Side-chain changes in a minibinder against a Bacteroidota plasmid stabilization protein

Target sequence: MAGRAIIWTHLARQQRRAVLSYWAKRNKSNFYSKKLLKTISQRTLQIAENPMLFRSANRSGVRAASLGNYTLFYKYNDLELVVLLFWDNRQDPEKLVKLLNK

Starting binder, 93 residues: MSERYVAISKDGRRYTREEVREAKRRFLEEYKRSKNPELRELAREVDAIYRRYAKDSIFQTIMELIAGKALAEGDPEKFVRAVRRAFEEYERR

In silico complex, binder last:
């Protein structure tokens, strides 16, 4: 029996793509980007299996899971894990607040 | 085991979540005793905001990220100002 389906919102996919592209361009190699993508995939599978490992926000059910220099913001139900944001922690956190209010 | 770094400085120094939380405490205590009365009041407001949202794990995460950025930049005044701005935006929900 497969676990929860893992759904990435359009915005979360854009954020993931931007991070992977940044490292590939900066390093002039896909090596770290491929390693990071594998790490992201492993983490999301882990969360999909046991999404209640992290405390929830009271207002909207959004949860946060750290992944090195990144933070995954997600929601879940019995069928799906929905990744709302893939946040690069080096970005301006005030922009994060605006994104979470949508 | 997951990595727990929440901030990286310009020279590549990585800061753990625990280091950021300790820096947050230091920032608040420093500015509560600042000679600048605006910074003293702002620090007290930020401390009150942290207490108000103690059980809101998302806003606590946001404040940790703000603290980490201020720590990484070596600019603790940005911490107190940014938390206040984030609180105003978060309350618009």
């Amino acid at each position: 029996m497969a676990g929860r389906a893992i759904i990435w919102t359009h915005l979360a996919r854009q954020q993931r793509r931007a991070v992977l592209s940044y490292w590939a361009k900066r390093n002039k190699s896909n090596f770290y980007s491929k390693k990071l993508l594998k790490t992201i995939s492993q983490r999301t599978l882990q969360i999909a299996e046991n999404p209640m490992l992290f405390r929830s926000a009271n207002r909207s059910g959004v949860r946060a899971a750290s992944l090195g220099n990144y933070t995954l913001f997600y929601k879940y139900n019995d069928l799906e894990l929905v990744v709302l944001l893939f946040w690069d922690n080096r970005q301006d956190p005030e922009k994060l607040v605006k994104l979470l209010n949508k | 085991m997951s990595e727990r770094y929440v901030a990286i400085s310009k020279d590549g120094r990585r800061y753990t979540r625990e280091e950021v939380r300790e820096a947050k405490r230091r920032f608040l205590e420093e500015y509560k005793r600042s000679k600048n009365p605006e910074l003293r009041e702002l620090a007290r407001e930020v401390d009150a905001i942290y207490r108000r949202y103690a059980k809101d794990s998302i806003f606590q995460t946001i404040m940790e990220l703000i603290a980490g950025k201020a720590l990484a930049e070596g600019d603790p005044e940005k911490f107190v100002r940014a938390v206040r701005r984030a609180f105003e935006e978060y309350e618009r929900r």

The site on this plasmid stabilization protein spanned a strand surface around R63, A64 and F73, a helix bearing P93, E94 and V97, and loops around R55, G68 and N89. The binder initially set I58, T61, I62, L65 and I66 of its helix 3 against the strand surface and target helix. Its helix 4 added R85, E89 and Y90, while I8 in its N-terminal loop met target N69 and R90.

No experiment stands behind these structures or binding outcomes; all are predictions. Each step was made on the best design so far, called the reference, and all changes were in the binder.

1. Bearing E3->Q/R17->V, the binder was predicted to bind with about unchanged strength. E3 in the N-terminal loop had only grazed target G68, as R17 in helix 1 had target S66, and neither replacement held a steady contact. There was probably little to lose in this pose. The starting design remained the reference.

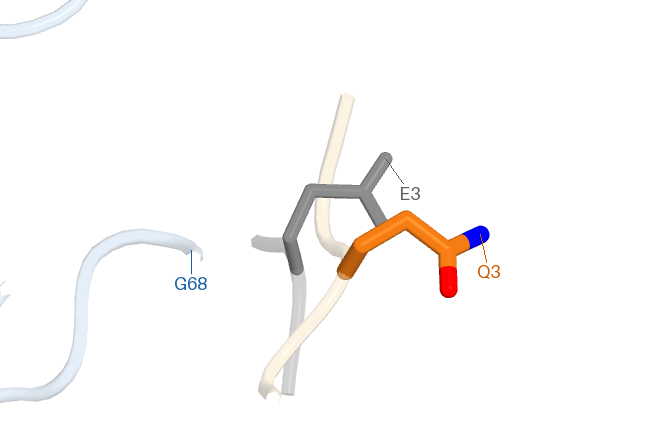
E3->Q near target G68, with the old side chain gray, the new one orange and the target blue. Here and below, any dashes link polar atoms that lie close in one sampled model; the text follows the consensus of the predictions, so the two can differ.

2. The predicted affinity of the I8->L/D56->N/E89->S variant came out behind the reference. Binder E89 had lain against target V97 and K98, and I8 against N69 and R90, whereas D56 had no steady partner. Serine may have been too short to replace the glutamate's packing, but the variant could not be placed reliably, so its contacts were unknown.

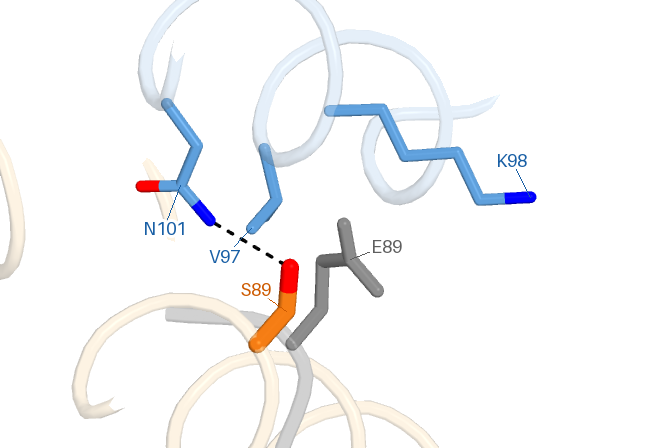
E89->S with target V97, K98 and N101.

3. The V6->Y/L65->F/Y90->R variant was expected to bind far less avidly than the reference. Binder L65 had fitted against target N89 and P93, Y90 had covered V97, and V6 had been peripheral. Extra bulk at 65 or a charge beside the target valine could have spoiled the fit, though again no dependable binding arrangement emerged.

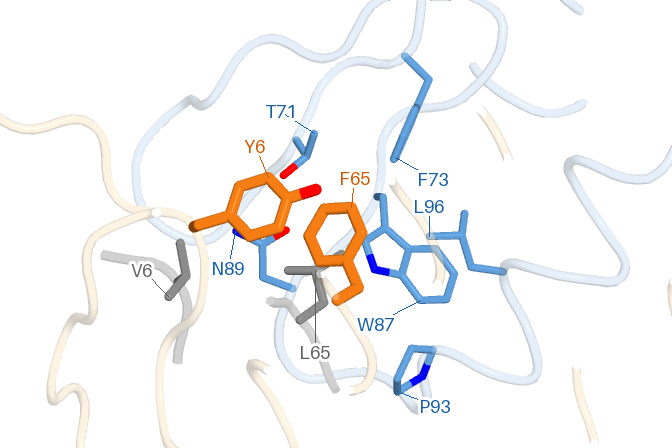
L65->F and V6->Y with target T71, F73, W87, N89, P93 and L96.

4. With S9->E/I58->V, the binder was predicted to bind more strongly, and this became the reference. Valine kept the isoleucine's contacts with target V62, R63 and F73 and exchanged A64 for N58. Next door, binder S57 gained a main-chain hydrogen bond with target S56, although T61 left F73. E9 had no steady partner, so the smaller valine may have let helix 3 settle better, but neither change was tested alone.

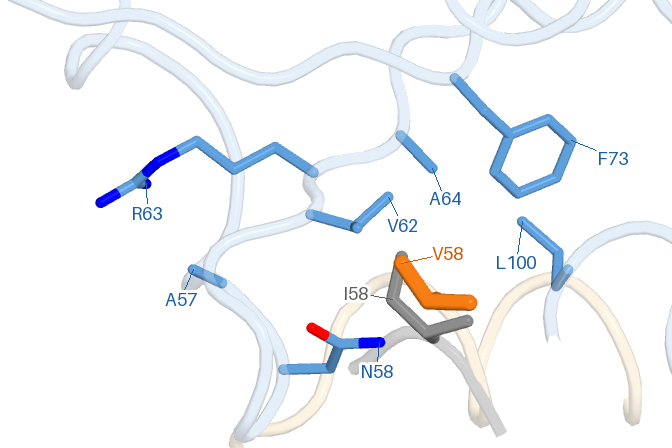
I58->V among target N58, V62, R63, A64 and F73.

5. The computed affinity of V6->F/A7->S/K69->H came out ahead, and all three changes were carried forward. Where the helix 3 lysine had rested on target P93, histidine also met R90 and hydrogen-bonded to the backbone of N89 and Q91. Binder A7 had only brushed target R90, whereas S7 bonded to G68, N69 and N89. Binder Y5 and E9 gained bonds to target G68 and N69, respectively, while F6 made only light contact. The benefit plausibly came from satisfying polar groups on these target loops.

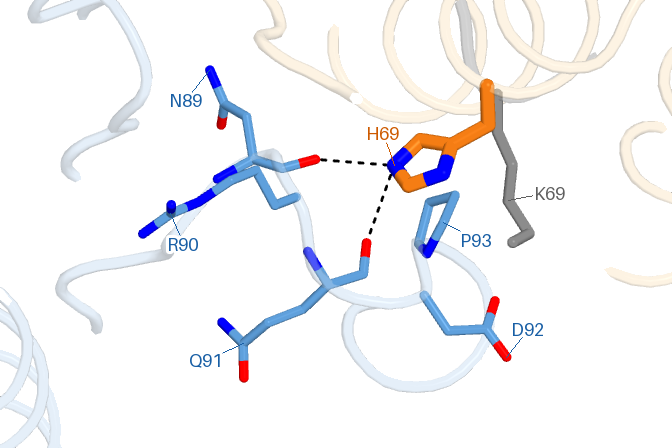
K69->H beside the target stretch from N89 to P93.

6. The F6->Q/I8->T variant was expected to bind less avidly than the reference. Both old side chains had touched the target lightly, near N89, and their polar replacements made no steady contact. Binder Y5 and S7 also lost their main-chain bonds with target G68, suggesting that lightly engaged residues helped position the loop.

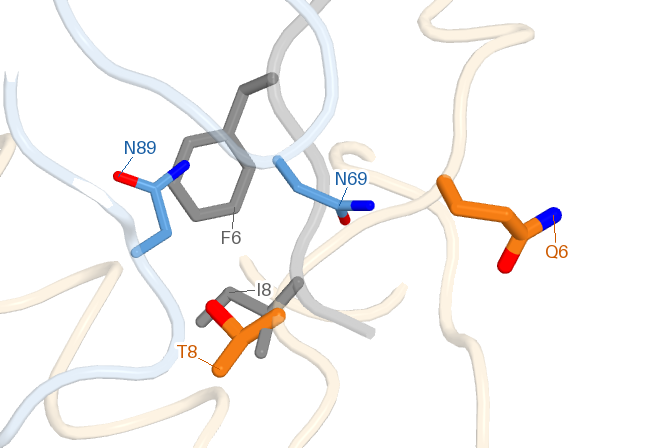
F6->Q/I8->T near target N69 and N89, with the old binder superposed on the new pose.

7. Bearing E9->D/D56->T, the binder was predicted to bind much less strongly. T56, just before helix 3, kept contact with target N58 and added A57. D9, however, lost the glutamate's hydrogen bonds to target N69, and binder Y5 and S7 let go of G68. Aspartate keeps the charge but is a methylene shorter, so reach may have mattered.

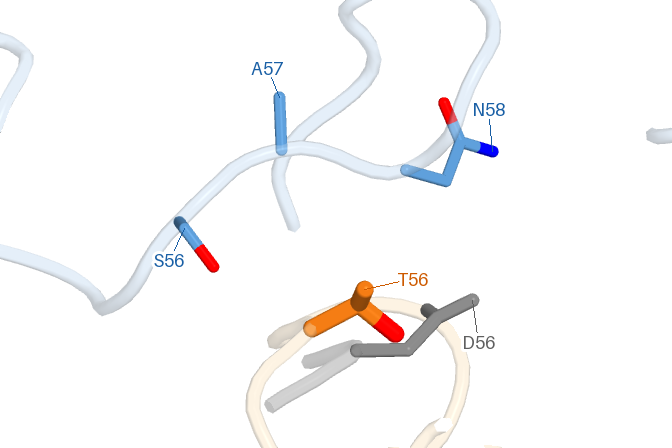
D56->T with target S56, A57 and N58.

8. The modelled affinity of E9->R/I66->M/A86->L fell far behind the reference. M66 retained target P93 and added E94, and L86 in helix 4 pressed against V97, which alanine had hardly reached. Yet R9 no longer bonded to target N69, and the loop's main-chain bonds to G68 were lost. Added helical packing apparently could not make up for the loosened loop.

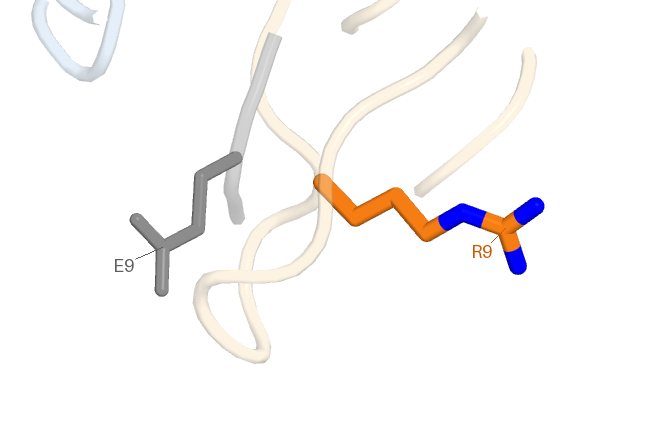
E9->R, with the old binder superposed on the new pose and no target residue near enough to draw.

9. The F6->I/V58->T variant was expected to bind less avidly. Threonine, shaped much like valine, hydrogen-bonded to the backbone of target V62 and met N58, F73 and L100, but gave up packing against V62 and R63. I6 had no steady contact, and the loop's bonds to target G68 disappeared. Either the hydroxyl in a largely nonpolar spot or the missing ring could have been responsible.

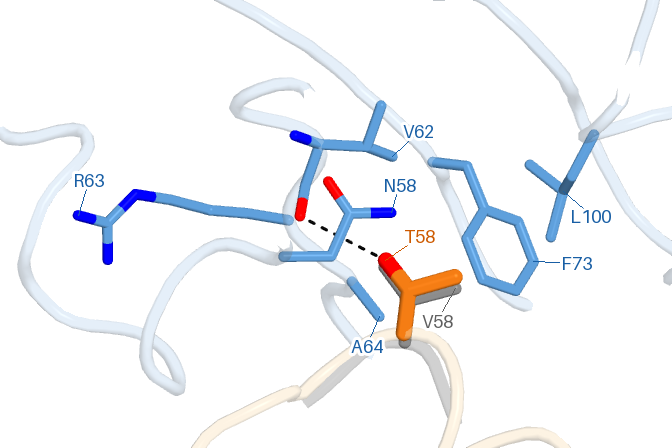
V58->T among target N58, V62, R63, F73 and L100.

10. With S7->K/R17->K, predicted binding was weaker. K7 leaned on target N69 but lacked the serine's hydrogen bonds to G68, N69 and N89, and neighbouring loop bonds went too. K17 lost the arginine's bond to target S66 while staying near R55, so it seems to have kept a charge repulsion without the compensating contact.

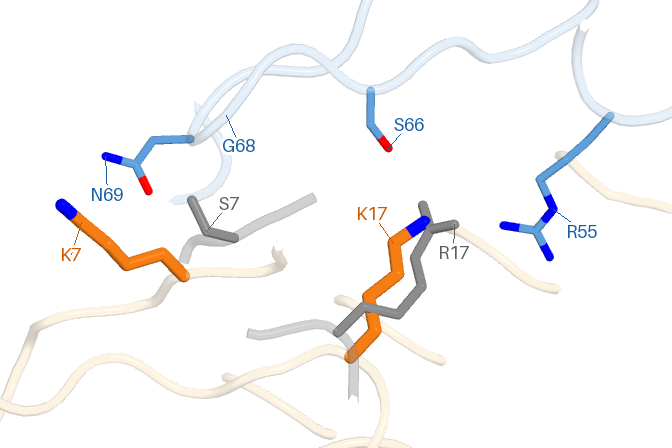
S7->K/R17->K with target R55, S66, G68 and N69.

11. The predicted affinity of R4->F/I8->N came out ahead, making this the new reference. R4 had skimmed several target residues, whereas F4 settled against S66; N8 only grazed target R90. The loop's contacts were redistributed: binder S2 gained a main-chain bond with target G68 and Y5 lay against G68 and N69, while S7 gave up earlier bonds. Aromatic packing may have favored this arrangement, though the effects of the two changes could not be separated.

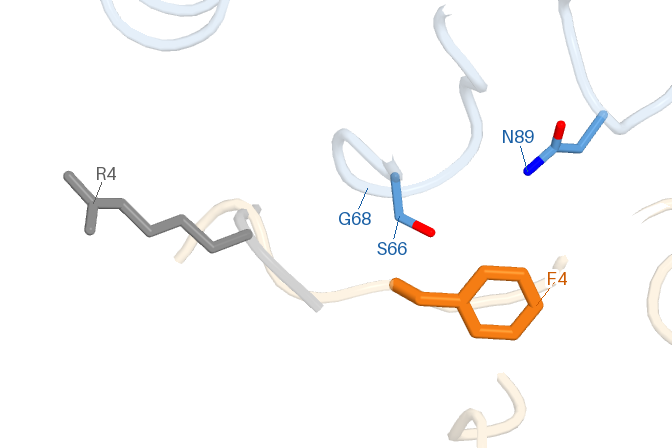
R4->F near target S66, G68 and N89, with the old binder superposed on the new pose.

12. The Y90->Q/R93->S variant was expected to bind far less avidly than this reference. Binder Y90 had bridged two parts of the target, hydrogen-bonding to N58 and covering V97; glutamine only brushed V97 and N101. S93 gained a bond to target N101 where arginine had no steady partner, while S2 lost G68. Removal of the tyrosine seemed the likelier cost.

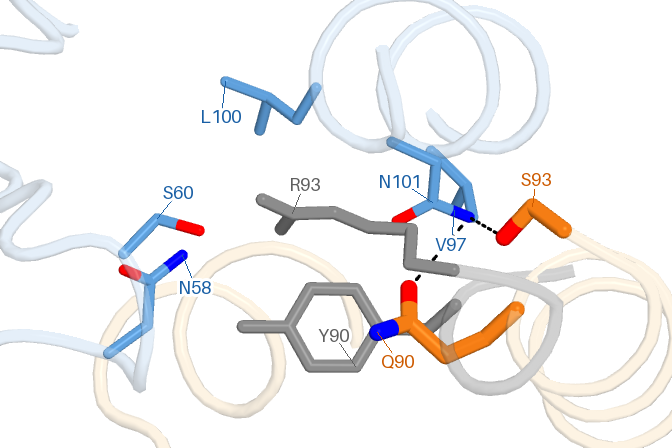
Y90->Q/R93->S with target N58, S60, V97, L100 and N101.

13. Bearing A82->Y/A86->R in helix 4, the binder was predicted to bind much less strongly. Local contacts did not explain this: Y82 touched target E94 as lightly as alanine had, and R86 gained a salt bridge to E94 and packing against V97. Elsewhere, binder S2, F4 and Y5 lost contacts with target G68 and S66, so the added bulk may have shifted the whole binder.

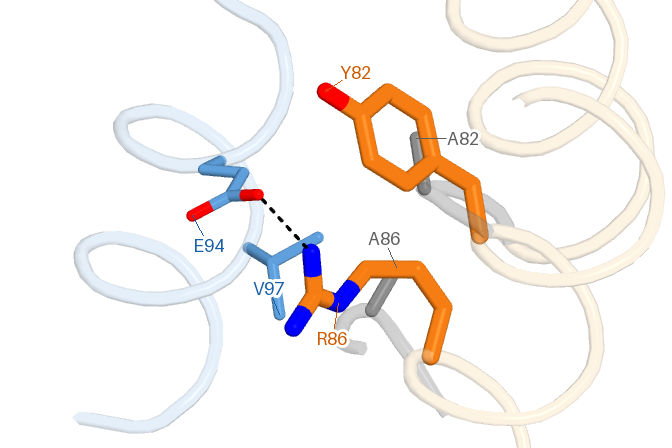
A82->Y/A86->R opposite target E94 and V97.

14. The computed affinity of S57->W/Y90->H/E91->Q came out far behind. W57 still lay against target R55 but lacked the serine's hydrogen bonds to the S56 backbone. H90 lost the bond to target N58 and most of the contact with V97, and Q91 lost the salt bridge to R59. Each change removed a polar link to the same target loop, and any could have contributed.

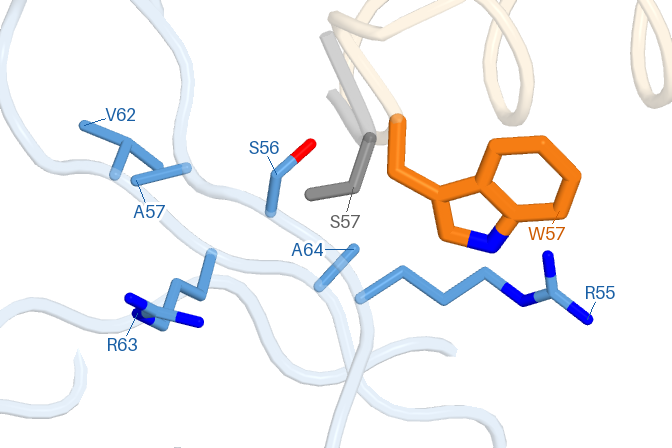
S57->W with target R55, S56, A57 and V62 to A64.

15. The S57->W/V58->D variant was expected to bind far less avidly. Tryptophan again gave up the bonds to target S56. D58 hydrogen-bonded to target S60 but remained against V62 and F73, where stripping water from a carboxylate was probably costly. A new salt bridge from binder D56 to target R59 came with the loss of one from binder E9 to target R26.

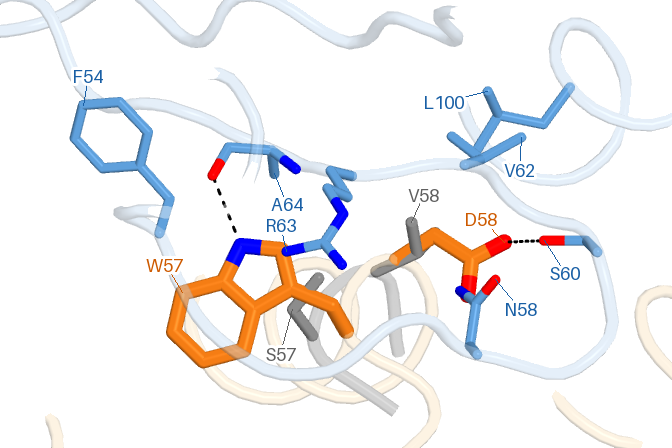
S57->W/V58->D with target F54, N58, S60, V62 and L100.

16. With F6->Y/R17->K, modelled binding was much weaker. The ring at binder position 6 moved from target N89 to R90, Y5 lost its packing against G68 and N69, and S2 lost its bond to G68. As in step 10, K17 failed to bond to target S66. Both changes were conservative, yet an added hydroxyl or a missing guanidinium group may have been enough to unsettle this edge.

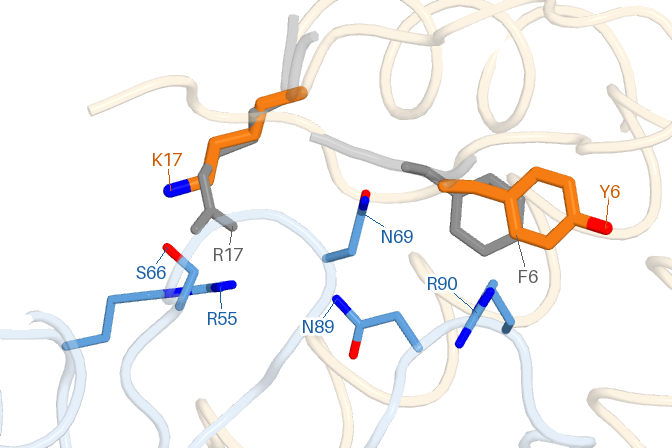
F6->Y/R17->K with target R55, S66, N69, N89 and R90.

17. The predicted affinity of S2->K/I66->T/H69->K fell far behind the reference. K2 lost the main-chain bond with target G68, and T66 scarcely reached P93. Lysine at binder position 69 left only glancing contacts with target D92 and P93 in place of the histidine's packing and hydrogen bonds. This fitted a role for H69 in step 5 without isolating it.

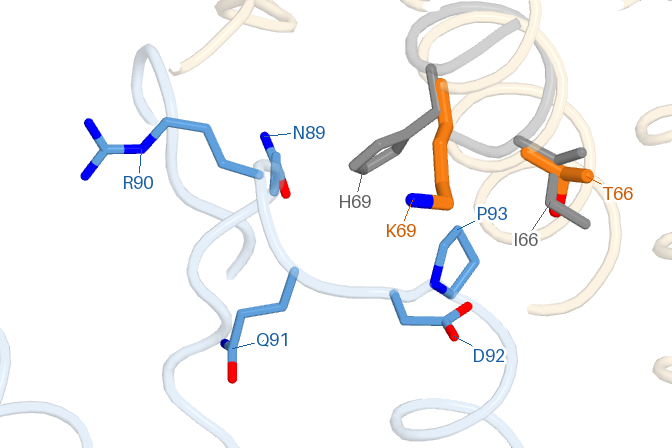
H69->K and I66->T beside target N89 to P93.

18. The E9->M/I62->L/I66->V variant was expected to bind far less avidly. In the reference, binder E9 formed salt bridges with target R26 and R90; methionine merely lay against R90. L62 added target P93 and L96 to its V97 contact and V66 kept P93, although binder L65 left that proline and the loop's bonds to G68 broke. The lost charge was a plausible cause, as was the repacking of helix 3.

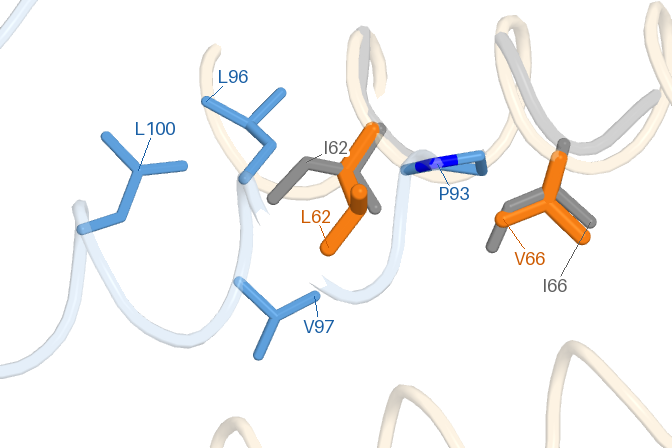
I62->L and I66->V against target P93, L96, V97 and L100.

19. Bearing F4->R/V58->E/T61->I, the binder was predicted to bind much less strongly. The changes removed the ring on target S66, put a charge where valine had met V62 and F73, and enlarged the residue facing A64. Each could have hurt, but the variant's placement was too uncertain to read new contacts.

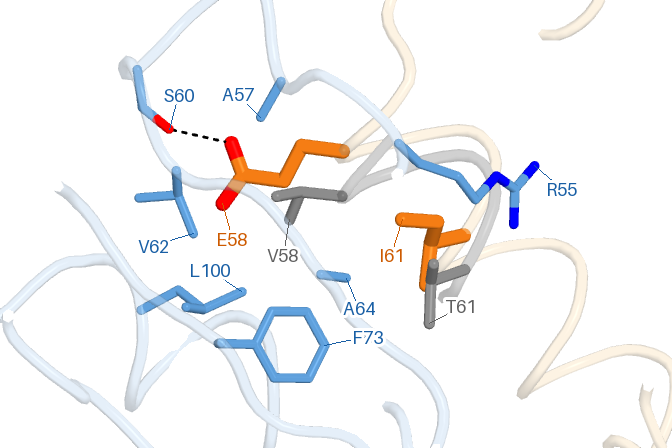
V58->E and T61->I with target R55, S60, V62, A64 and F73.

The best design was that of step 11, carrying R4->F/V6->F/A7->S/I8->N/S9->E/I58->V/K69->H. It was predicted to bind far better than the start, with a confidently modelled interface.

Final sequence: MSEFYFSNEKDGRRYTREEVREAKRRFLEEYKRSKNPELRELAREVDAIYRRYAKDSVFQTIMELIAGHALAEGDPEKFVRAVRRAFEEYERR

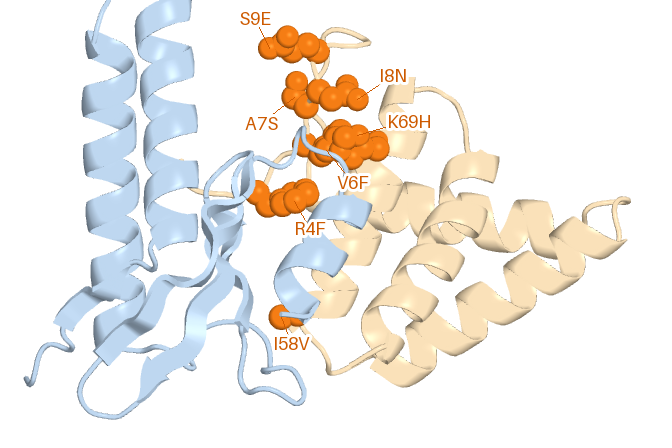
The final complex, with the target pale blue, the binder pale orange and side chains that differ from the start as orange spheres.

The predictions favored a closely fitted helix 3 with polar anchors at its ends, although every preference was inferred from combined changes. That meant a compact, nonpolar V58 against target V62 and F73, and aliphatic I62, L65 and I66 over target P93 and V97. At one end, a small S57 bonded to the backbone of target S56; at the other, H69 bonded to that of target N89 and Q91. On helix 4, they favored keeping Y90 between target N58 and V97, with R85 and E91 paired to target E94 and R59.

In the binder's N-terminal loop, they favored phenylalanines at 4 and 6, a main chain bonded to target G68, and a glutamate at 9 within reach of target R26 and R90, with helix 1 supplying R17 to target S66. They disfavored designs with polar or charged residues at binder position 58, bulk at 57 or at 82 and 86, or substitutes for F6, E9 or Y90. Extra helical contacts brought no predicted gain when the loop lost its hold on target G68.